Substitutions in a minibinder against a Luteitalea DUF6265 protein

The binder covered a surface of strands and adjoining loops on a DUF6265 domain-containing protein from unclassified Luteitalea. Aromatic and aliphatic side chains lay there among arginines, glycines and prolines. All structures were computed, and every effect on binding was a judgment from a predicted interface, not a measurement.

Target sequence: MLTLLLAGLTSVMAEQPQLEGLAWLGGCWQSTAGTRVVTEMWMPADGGVMIGGGRTVVAGQARAFEHLRIRADGEALVYTAVPSGQRETDFRSTATRATGFTVENLAHDFPQRIVYTRTGDASFTARVEGPGPNGPRGFDLAFRRVPCESAPPK

Starting binder, 89 residues: MSEEMKELFELLKKLMESEGFKVVKEMNKGENAFFIPFDSDKNFVVIQAALDGGKILALLQAEKPDEEAEKIQEKVLKVADELEKKLRR

Computed backbone of the complex, before any changes:
């Protein structure tokens, strides 16, 4: 007989399934167009958070950078961005998929929505967008995985 | 915004208007940064700028990253670089 009720008391959701689903994002990524090189990097999740950063170089000069975090909050993801010279902004997930996520902050001016979509074993697209008079406006970056120790292309 | 960033904003606004864009919304992201979306009949762009340790960081990102957008980006960078040099004199 016995006490099946006590077995549930120690069951804490220590796993973070939404972060485990982002294991593919760990590592280093580049998006290149002409002399523009965007690099994004992510530490693998540990302690309930993924830490990352981004840098945009144009014609050999850094023109923007940002600090990034993704953490789980219950079943949601919270994506935090700190672009150069700006304060941090949090975006909360409205969708989580095997291939990525959609996060939003409708109180923010731009962007209000950020979408990461895995497009292959070594590729993903990041989109940022905000409202426009004829529907959402924004832009996409297509990233390819690169070794984290590689020099940027010239 | 700091005075340097206000000057940069006005210079870039004039440049973008001369290229047929209008400000969608002026956004002040703090003392030393702004993030300004511009719209035209052909494209949508965002100019991100910051003052970081005496350096002026400026970047144009376009919905349609075509040759025309790249030419405008070069002008944006030149404006930023020239203002940065002025500030060091």
């Amino acid at each position: 007989m016995l006490t099946l009720l006590l077995a549930g008391l120690t069951s804490v959701m220590a796993e973070q399934p939404q972060l485990e689903g982002l294991a593919w994002l760990g590592g280093c990524w580049q998006s290149t167009a002409g002399t523009r090189v965007v690099t994004e990097m992510w530490m693998p999740a540990d302690g309930g958070v993924m830490i990352g950063g981004g840098r945009t170089v144009v014609a050999g000069q850094a023109r923007a950078f940002e600090h990034l975090r993704i953490r789980a909050d219950g079943e949601a993801l919270v994506y935090t961005a700190v672009p150069s010279g700006q304060r941090e902004t949090d975006f909360r997930s409205t969708a989580t998929r095997a291939t990525g996520f959609t996060v939003e902050n409708l109180a923010h001016d731009f962007p209000q929505r950020i979408v990461y979509t895995r497009t292959g074993d070594a590729s993903f697209t990041a989109r940022v967008e905000g409202p426009g008079p004829n529907g959402p406006r924004g832009f996409d970056l297509a990233f390819r995985r690169v070794p984290c120790e590689s020099a940027p292309p010239k | 915004m700091s005075e340097e960033m206000k000057e940069l904003f006005e210079l870039l606004k004039k440049l973008m208007e001369s290229e047929g864009f209008k400000v969608v919304k002026e956004m002040n992201k703090g003392e030393n940064a702004f993030f300004i979306p511009f719209d035209s009949d052909k494209n949508f762009v965002v100019i991100q700028a910051a003052l970081d340790g005496g350096k002026i960081l400026a970047l144009l990102q376009a919905e349609k990253p075509d040759e025309e957008a790249e030419k405008i980006q070069e002008k944006v960078l030149k404006v930023a670089d020239e203002l940065e040099k002025k500030l060091r004199r």

The starting binder met the target with three strands, nearby loops and its second helix. Each design was compared with the parent sequence, meaning the best found up to that point. Substituted residues always belong to the binder.

Incorporating Gln61 to Phe in the third strand and Gln73 to Trp in the second helix was predicted to reduce affinity sharply. Phe61 kept the contact with target Phe139 and reached Leu141, while Trp73 traded a hydrogen bond to target Arg36 for packing against Val58. Binder Leu59 and Leu77 lost contacts with target Arg63 and Val58, respectively, suggesting that the added bulk disturbed neighboring packing.

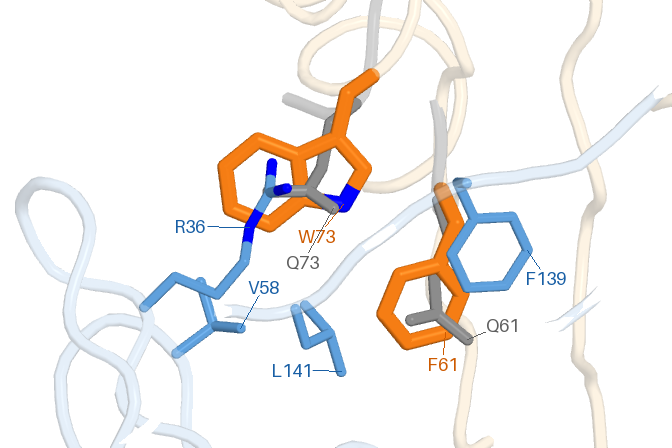
Gln61 to Phe and Gln73 to Trp, with old side chains in gray, new ones in orange, and target Arg36, Val58, Phe139 and Leu141 in blue. The close-ups each come from a single predicted structure, whose polar contacts are dashed; the text follows the consensus of the predictions, so the two can differ.

Predicted binding with Phe44 to Trp and Asp52 to Phe, both in the second strand, held. Trp44 lay against target Phe110, Arg137 and Gly138 as the smaller ring had, and Phe52 still met target Phe65. Neither found a new partner, and binder Lys29 and Val46 each lost a contact.

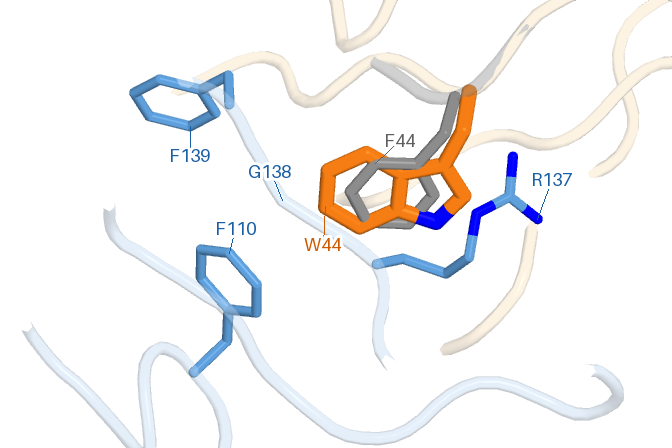
Phe44 to Trp beside target Phe110, Arg137, Gly138 and Phe139.

The design with Gln48 to Met and Ala62 to Ile was expected to bind about as strongly as the parent sequence. These strand positions only grazed the target before and after, near its Gln86 and Phe139 respectively, so the added hydrophobic surface probably had little to bury against.

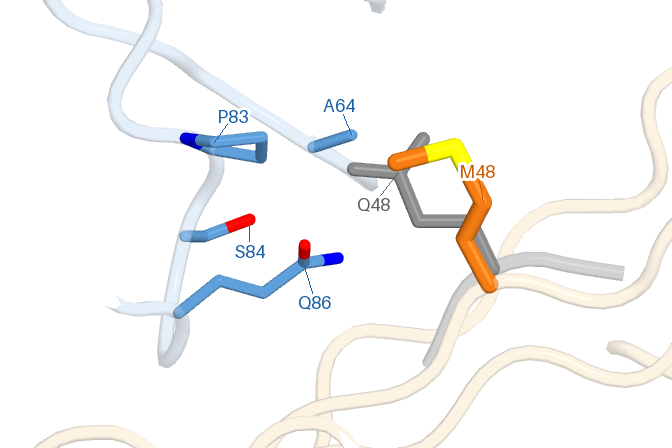
Gln48 to Met near target Ala64, Pro83, Ser84 and Gln86.

Incorporating the strand substitutions Phe35 to Trp, Phe44 to Leu and Ile56 to Tyr lowered predicted affinity. Trp35 extended from target Phe110 to Pro111, and Tyr56 lost a marginal contact with target Arg63. Leu44 kept target Arg137 but no longer reached Phe110 or Gly138. Losing that broad aromatic face was a plausible cause, though it was not tested alone.

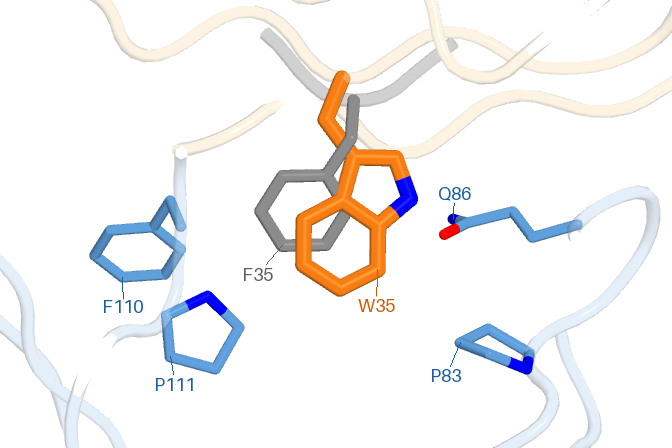
Phe35 to Trp with target Pro83, Gln86, Phe110 and Pro111.

Modelled binding with Asp39 to Asn in the first strand and Ala50 to Lys in the second worsened. The neutral amide reduced a salt bridge with target Arg137 to a hydrogen bond. Lys50 added target Gly85 to its contact with Ser84, but this apparently did not offset the missing charge pair or contacts lost at binder Lys29 and Asp52.

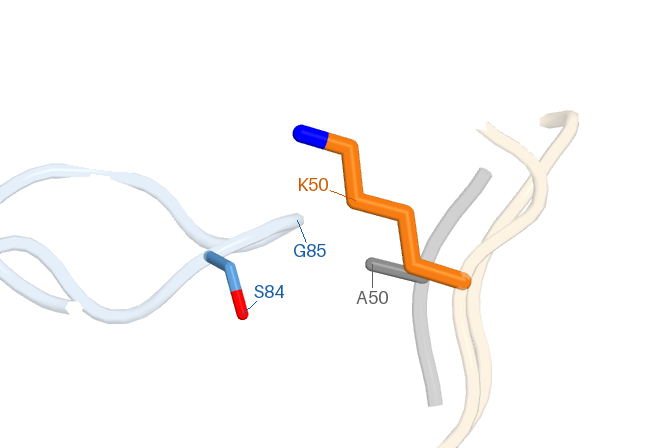
Ala50 to Lys beside target Ser84 and Gly85.

The design with Phe44 to Val, Glu63 to Tyr and Asp81 to Glu was predicted to bind far less strongly than the parent sequence. It could not be placed reliably on the target, so its contacts were unknown. It had given up the ring at 44 and the loop carboxylate at 63, both partners of target Arg137, and lengthened the helix residue that had paired with target Arg63.

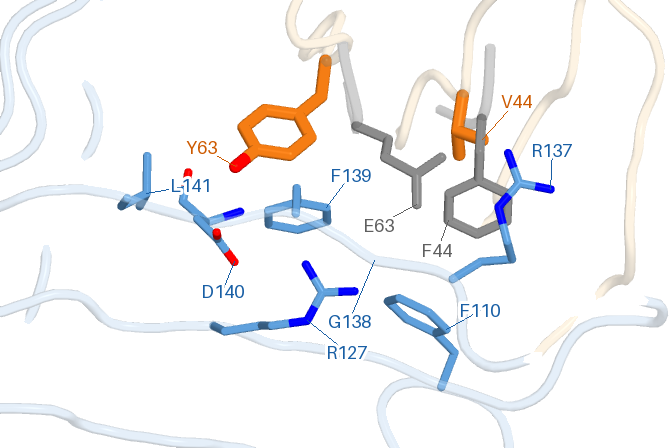
Glu63 to Tyr and Phe44 to Val, laid onto the parent's pose, near target Phe110, Arg137, Gly138 and Phe139.

Incorporating Ala50 to Leu, Asp52 to Ser and Leu59 to Ile caused a large drop in computed affinity. Leu50 still met target Ser84, whereas Ser52 lost target Phe65. In the third strand, Ile59 added target Arg36, Val58 and Ala64 to Thr56 and Arg63. Binder Lys29 lost a hydrogen bond, but the contacts did not explain so large a drop.

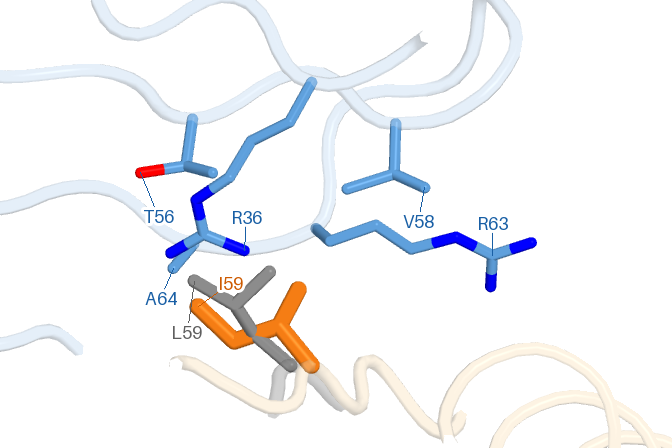
Leu59 to Ile among target Arg36, Thr56, Val58, Arg63 and Ala64.

Predicted binding with Leu57 to Ala, Leu59 to Tyr and Leu77 to Val stayed level. Ala57 no longer reached target Phe65, Tyr59 spread onto target Val58 and Ala64, and Val77 kept the helix against target Val58 and Arg63. Binder Glu70 gained hydrogen bonds to target Thr35, while binder Leu60 lost its backbone bond to target Arg36. Gains and losses may have cancelled.

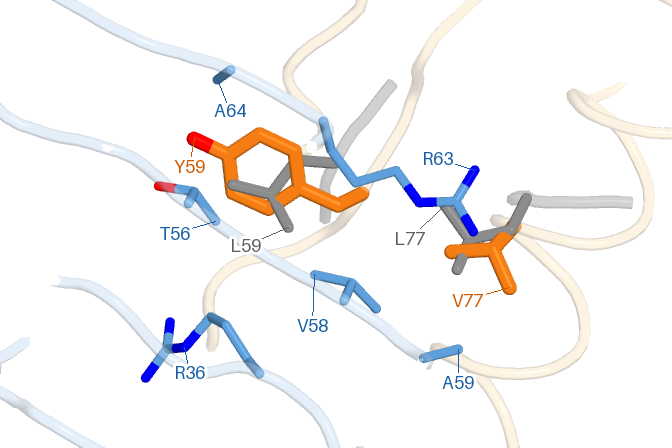
Leu59 to Tyr and Leu77 to Val with target Thr56, Val58, Arg63 and Ala64.

The design with Asn43 to Val, Glu63 to Tyr and Glu70 to Asn was expected to bind much more weakly than the parent sequence. Again no dependable arrangement emerged. Binder Asn43 and Glu70 had only skimmed the target, whereas Glu63 had formed a salt bridge with target Arg137 and a hydrogen bond to the Gly138 backbone. That made Tyr63, shared by both unplaced designs, the likeliest cause.

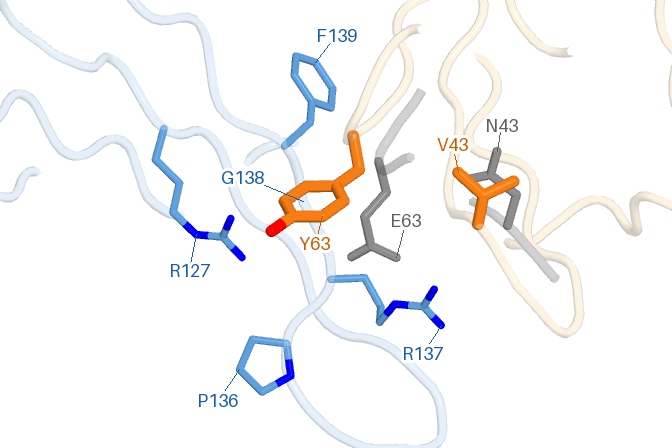
Glu63 to Tyr and Asn43 to Val near target Arg127, Arg137, Gly138 and Phe139.

Incorporating Met27 to Lys and Gln48 to Ala left predicted affinity essentially unchanged. In its loop, Lys27 kept target Asp109 but lost Phe110, and Ala48 withdrew from the surface. Binder Lys29 also lost its hydrogen bonds to target His108 and Phe110, suggesting that these were dispensable.

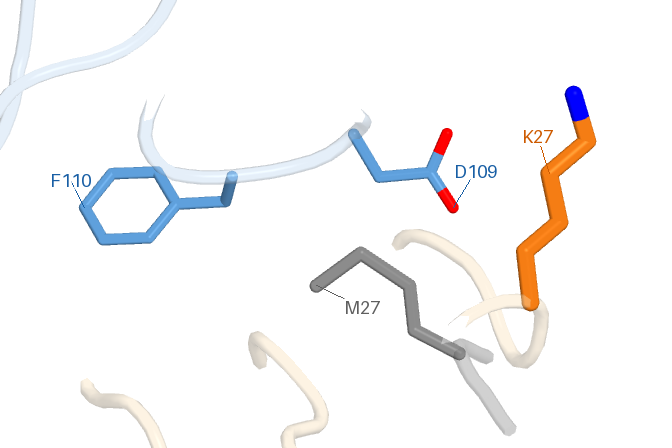
Met27 to Lys beside target Asp109 and Phe110.

Modelled binding with Asn43 to Gln and Leu60 to Arg worsened greatly. Gln43 brushed target Arg137 just as Asn43 had. Leu60 had bonded to target Arg36 through its backbone, and Arg60 made no lasting contact. That bond had been lost earlier without penalty, so the charged side chain may instead have disrupted the binder's own packing.

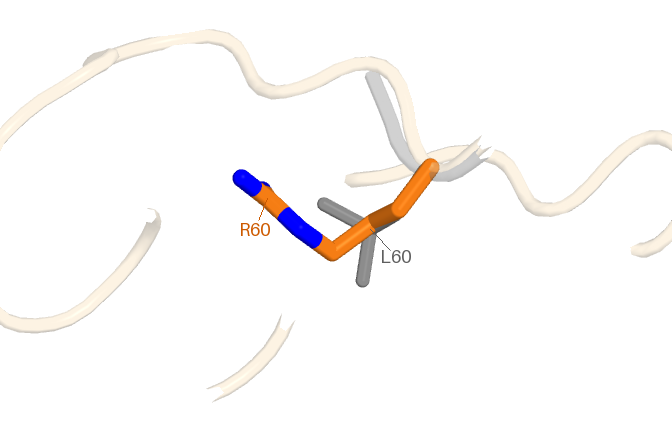
Leu60 to Arg, with no target residue near enough to be shown.

The design with Gln48 to Glu, Ala50 to Glu and Leu59 to Tyr was predicted to bind about as well as the parent sequence. Glu48 hydrogen-bonded to target Gln86, Glu50 did so to target Ser84 and Gly85, and Tyr59 added target Arg36, Val58 and Ala64. Binder Ala33, Asp52 and Leu60 lost contacts, however, and exposed hydrogen bonds often gain little because they replace bonds to water.

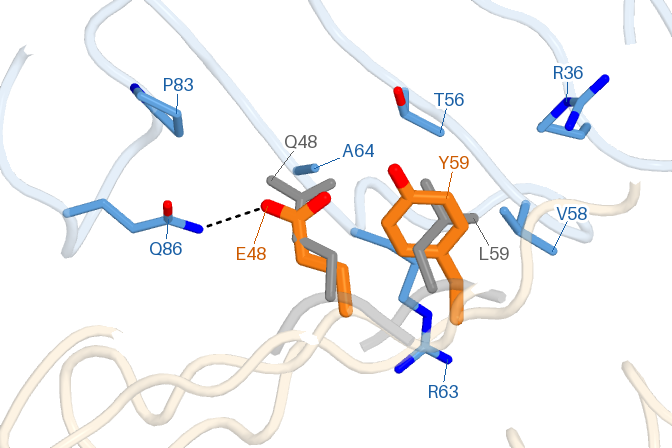
Leu59 to Tyr and Gln48 to Glu with target Arg36, Val58, Arg63, Ala64 and Gln86.

Incorporating Ile56 to Val and Glu63 to Arg was predicted to cut affinity severely. Val56 lost only a faint contact with target Arg63. The binder's new arginine lost the salt bridge to target Arg137 and the hydrogen bond to Gly138, and merely skirted that strand. Placing a positive charge beside the target arginine probably made matters worse.

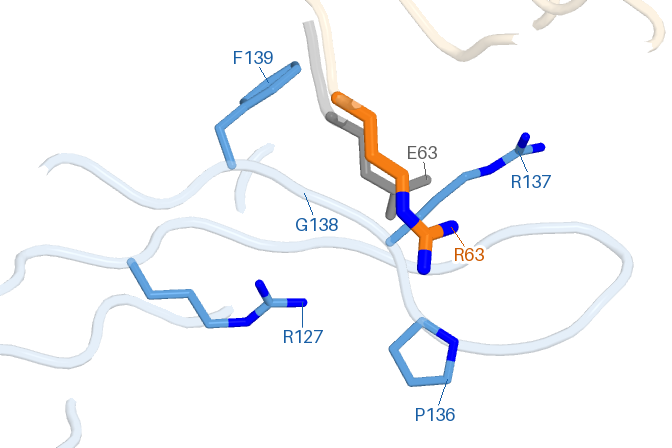
Glu63 to Arg near target Arg127, Arg137, Gly138 and Phe139.

Predicted binding with Ala33 to Gly and Phe44 to Tyr improved. Tyr44 kept the ring against target Phe110, Arg137 and Gly138 and added a hydrogen bond to the backbone of target Pro131, a natural role for its hydroxyl. In the first strand, Gly33 replaced packing against target Gly85 with a backbone-to-backbone hydrogen bond, perhaps because losing the methyl allowed a closer approach. Binder Val24 also settled against target Pro131 and Gly132, while Lys29 lost its hydrogen bonds. The two substitutions could not be credited separately, and both entered the parent sequence.

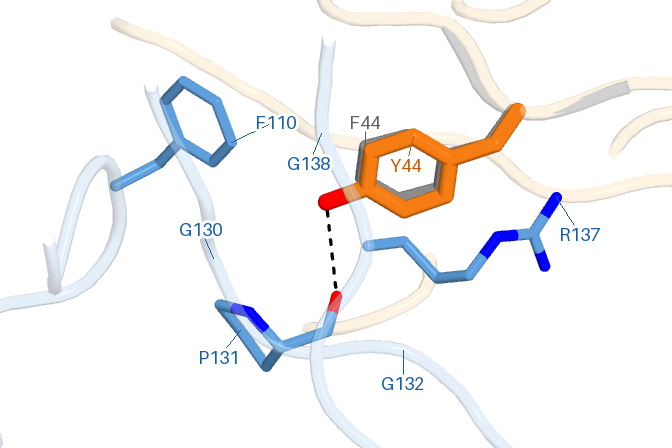
Phe44 to Tyr with target Phe110, Pro131, Arg137 and Gly138.

The design with Lys25 to Gln, Asn32 to His and Leu77 to Ile was expected to bind as strongly as this new parent sequence. In the loop, Gln25 kept target Pro131, and His32 kept a backbone bond to target Gly85 while adding some packing there. Ile77 added target Val58 to Arg63, but binder Gln61 lost a hydrogen bond to target Arg36, possibly offsetting the gains.

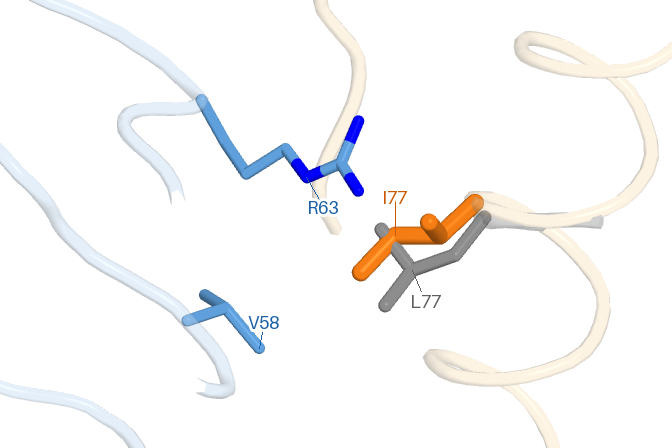
Leu77 to Ile beside target Val58 and Arg63.

Incorporating Gln48 to Leu, Gln73 to Phe and Leu77 to Ile did not appreciably alter computed affinity. Phe73 rested against target Val58, which Gln73 now only grazed, while Leu48 drew back from target Ala64 and Ile77 kept target Arg63. Binder Glu70 gained a salt bridge with target Arg36, but binder Val24, Lys29 and Phe35 each lost a contact.

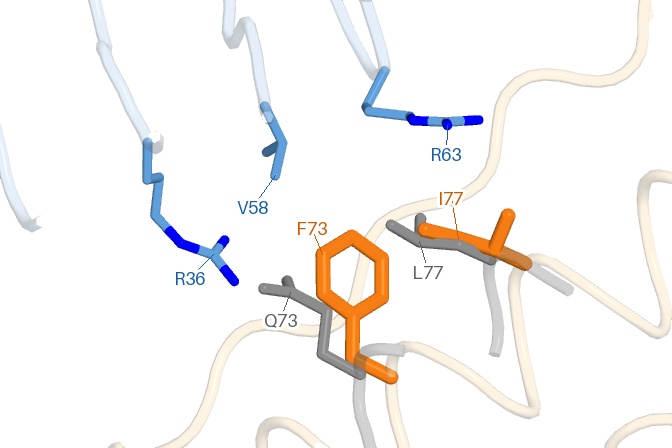
Gln73 to Phe and Leu77 to Ile with target Arg36, Val58 and Arg63.

Modelled binding with Pro65 to Glu, Gln73 to Leu and Leu77 to Val improved. In the loop after the third strand, Pro65 had made no lasting contact, whereas Glu65 lay against target Ala33 and formed a salt bridge with target Arg36. Leu73 and Val77 both met target Val58, and Val77 retained target Arg63. A new charge pair and compact hydrophobic packing plausibly acted together, although no substitution was isolated. All three were carried into the parent sequence.

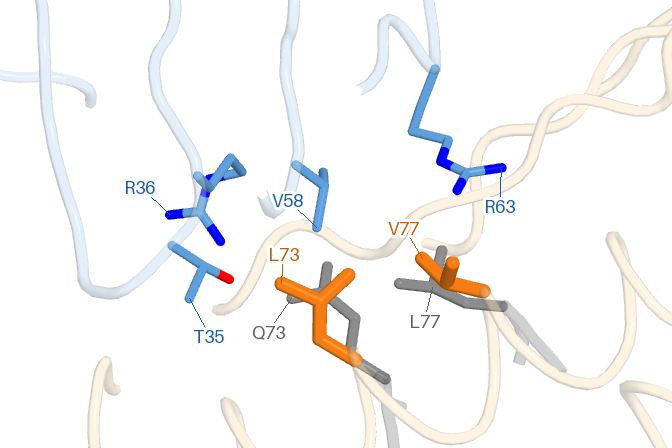
Leu77 to Val and Gln73 to Leu with target Thr35, Arg36, Val58 and Arg63.

The design with Pro37 to Leu and Leu59 to Thr was predicted to bind about as strongly as the parent sequence. In the first strand, Leu37 engaged target Phe110 and Phe139, which the proline had hardly reached, and Thr59 exchanged target Arg63 and Ala64 for Thr56. Binder residues 25, 27 and 29 gained contacts while Val24 and Asn32 lost some, so the interface seemed to shift without net benefit.

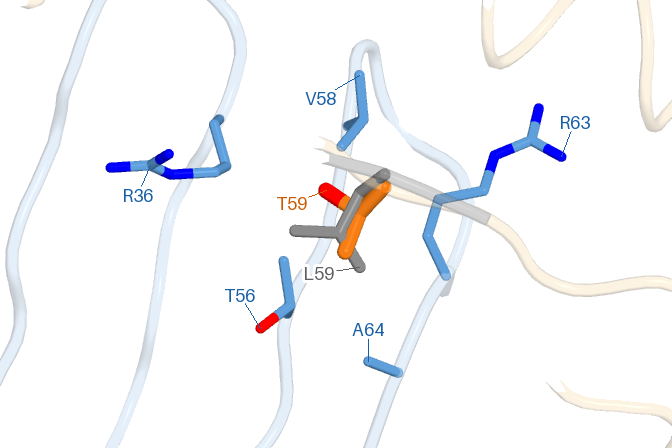
Leu59 to Thr among target Arg36, Thr56, Val58, Arg63 and Ala64.

The best design overall carried Ala33 to Gly, Phe44 to Tyr, Pro65 to Glu, Gln73 to Leu and Leu77 to Val. It had a confidently modelled interface and was predicted to bind better than the starting binder.

Final sequence: MSEEMKELFELLKKLMESEGFKVVKEMNKGENGFFIPFDSDKNYVVIQAALDGGKILALLQAEKEDEEAEKILEKVVKVADELEKKLRR

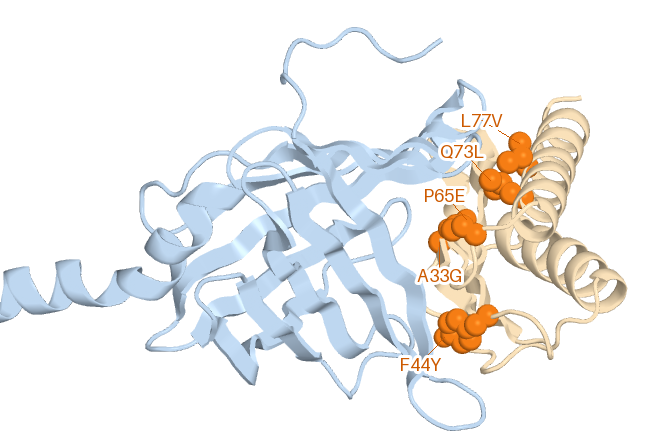
The final complex, with the target in pale blue, the binder in pale orange, and side chains that differ from the start as orange spheres.

The predictions favored acidic binder residues facing the target's arginines: Asp39 and Glu63 at Arg137, Glu65 at Arg36, and Asp81 at Arg63. They also favored an aromatic ring at binder position 44, with tyrosine able to reach the backbone of target Pro131, and hydrophobic Phe35 and Val46 alongside it against target Phe110. Glycine at binder position 33 suited the backbone of target Gly85, and moderate aliphatic side chains at 73 and 77 suited target Val58. Binder Leu57 and Leu59 covered target Arg63, though both tolerated some change.

Since substitutions always came in groups, the things to avoid were inferences. The predictions disfavored designs that removed the charge at binder position 39 or 63, put an aliphatic residue at 44, put arginine at 60, or combined Phe61 with Trp73. The combination of Leu50, Ser52 and Ile59 also fared badly, for unclear reasons. Changes at binder position 48 appeared to matter little, and extra contacts alone did not reliably raise predicted affinity.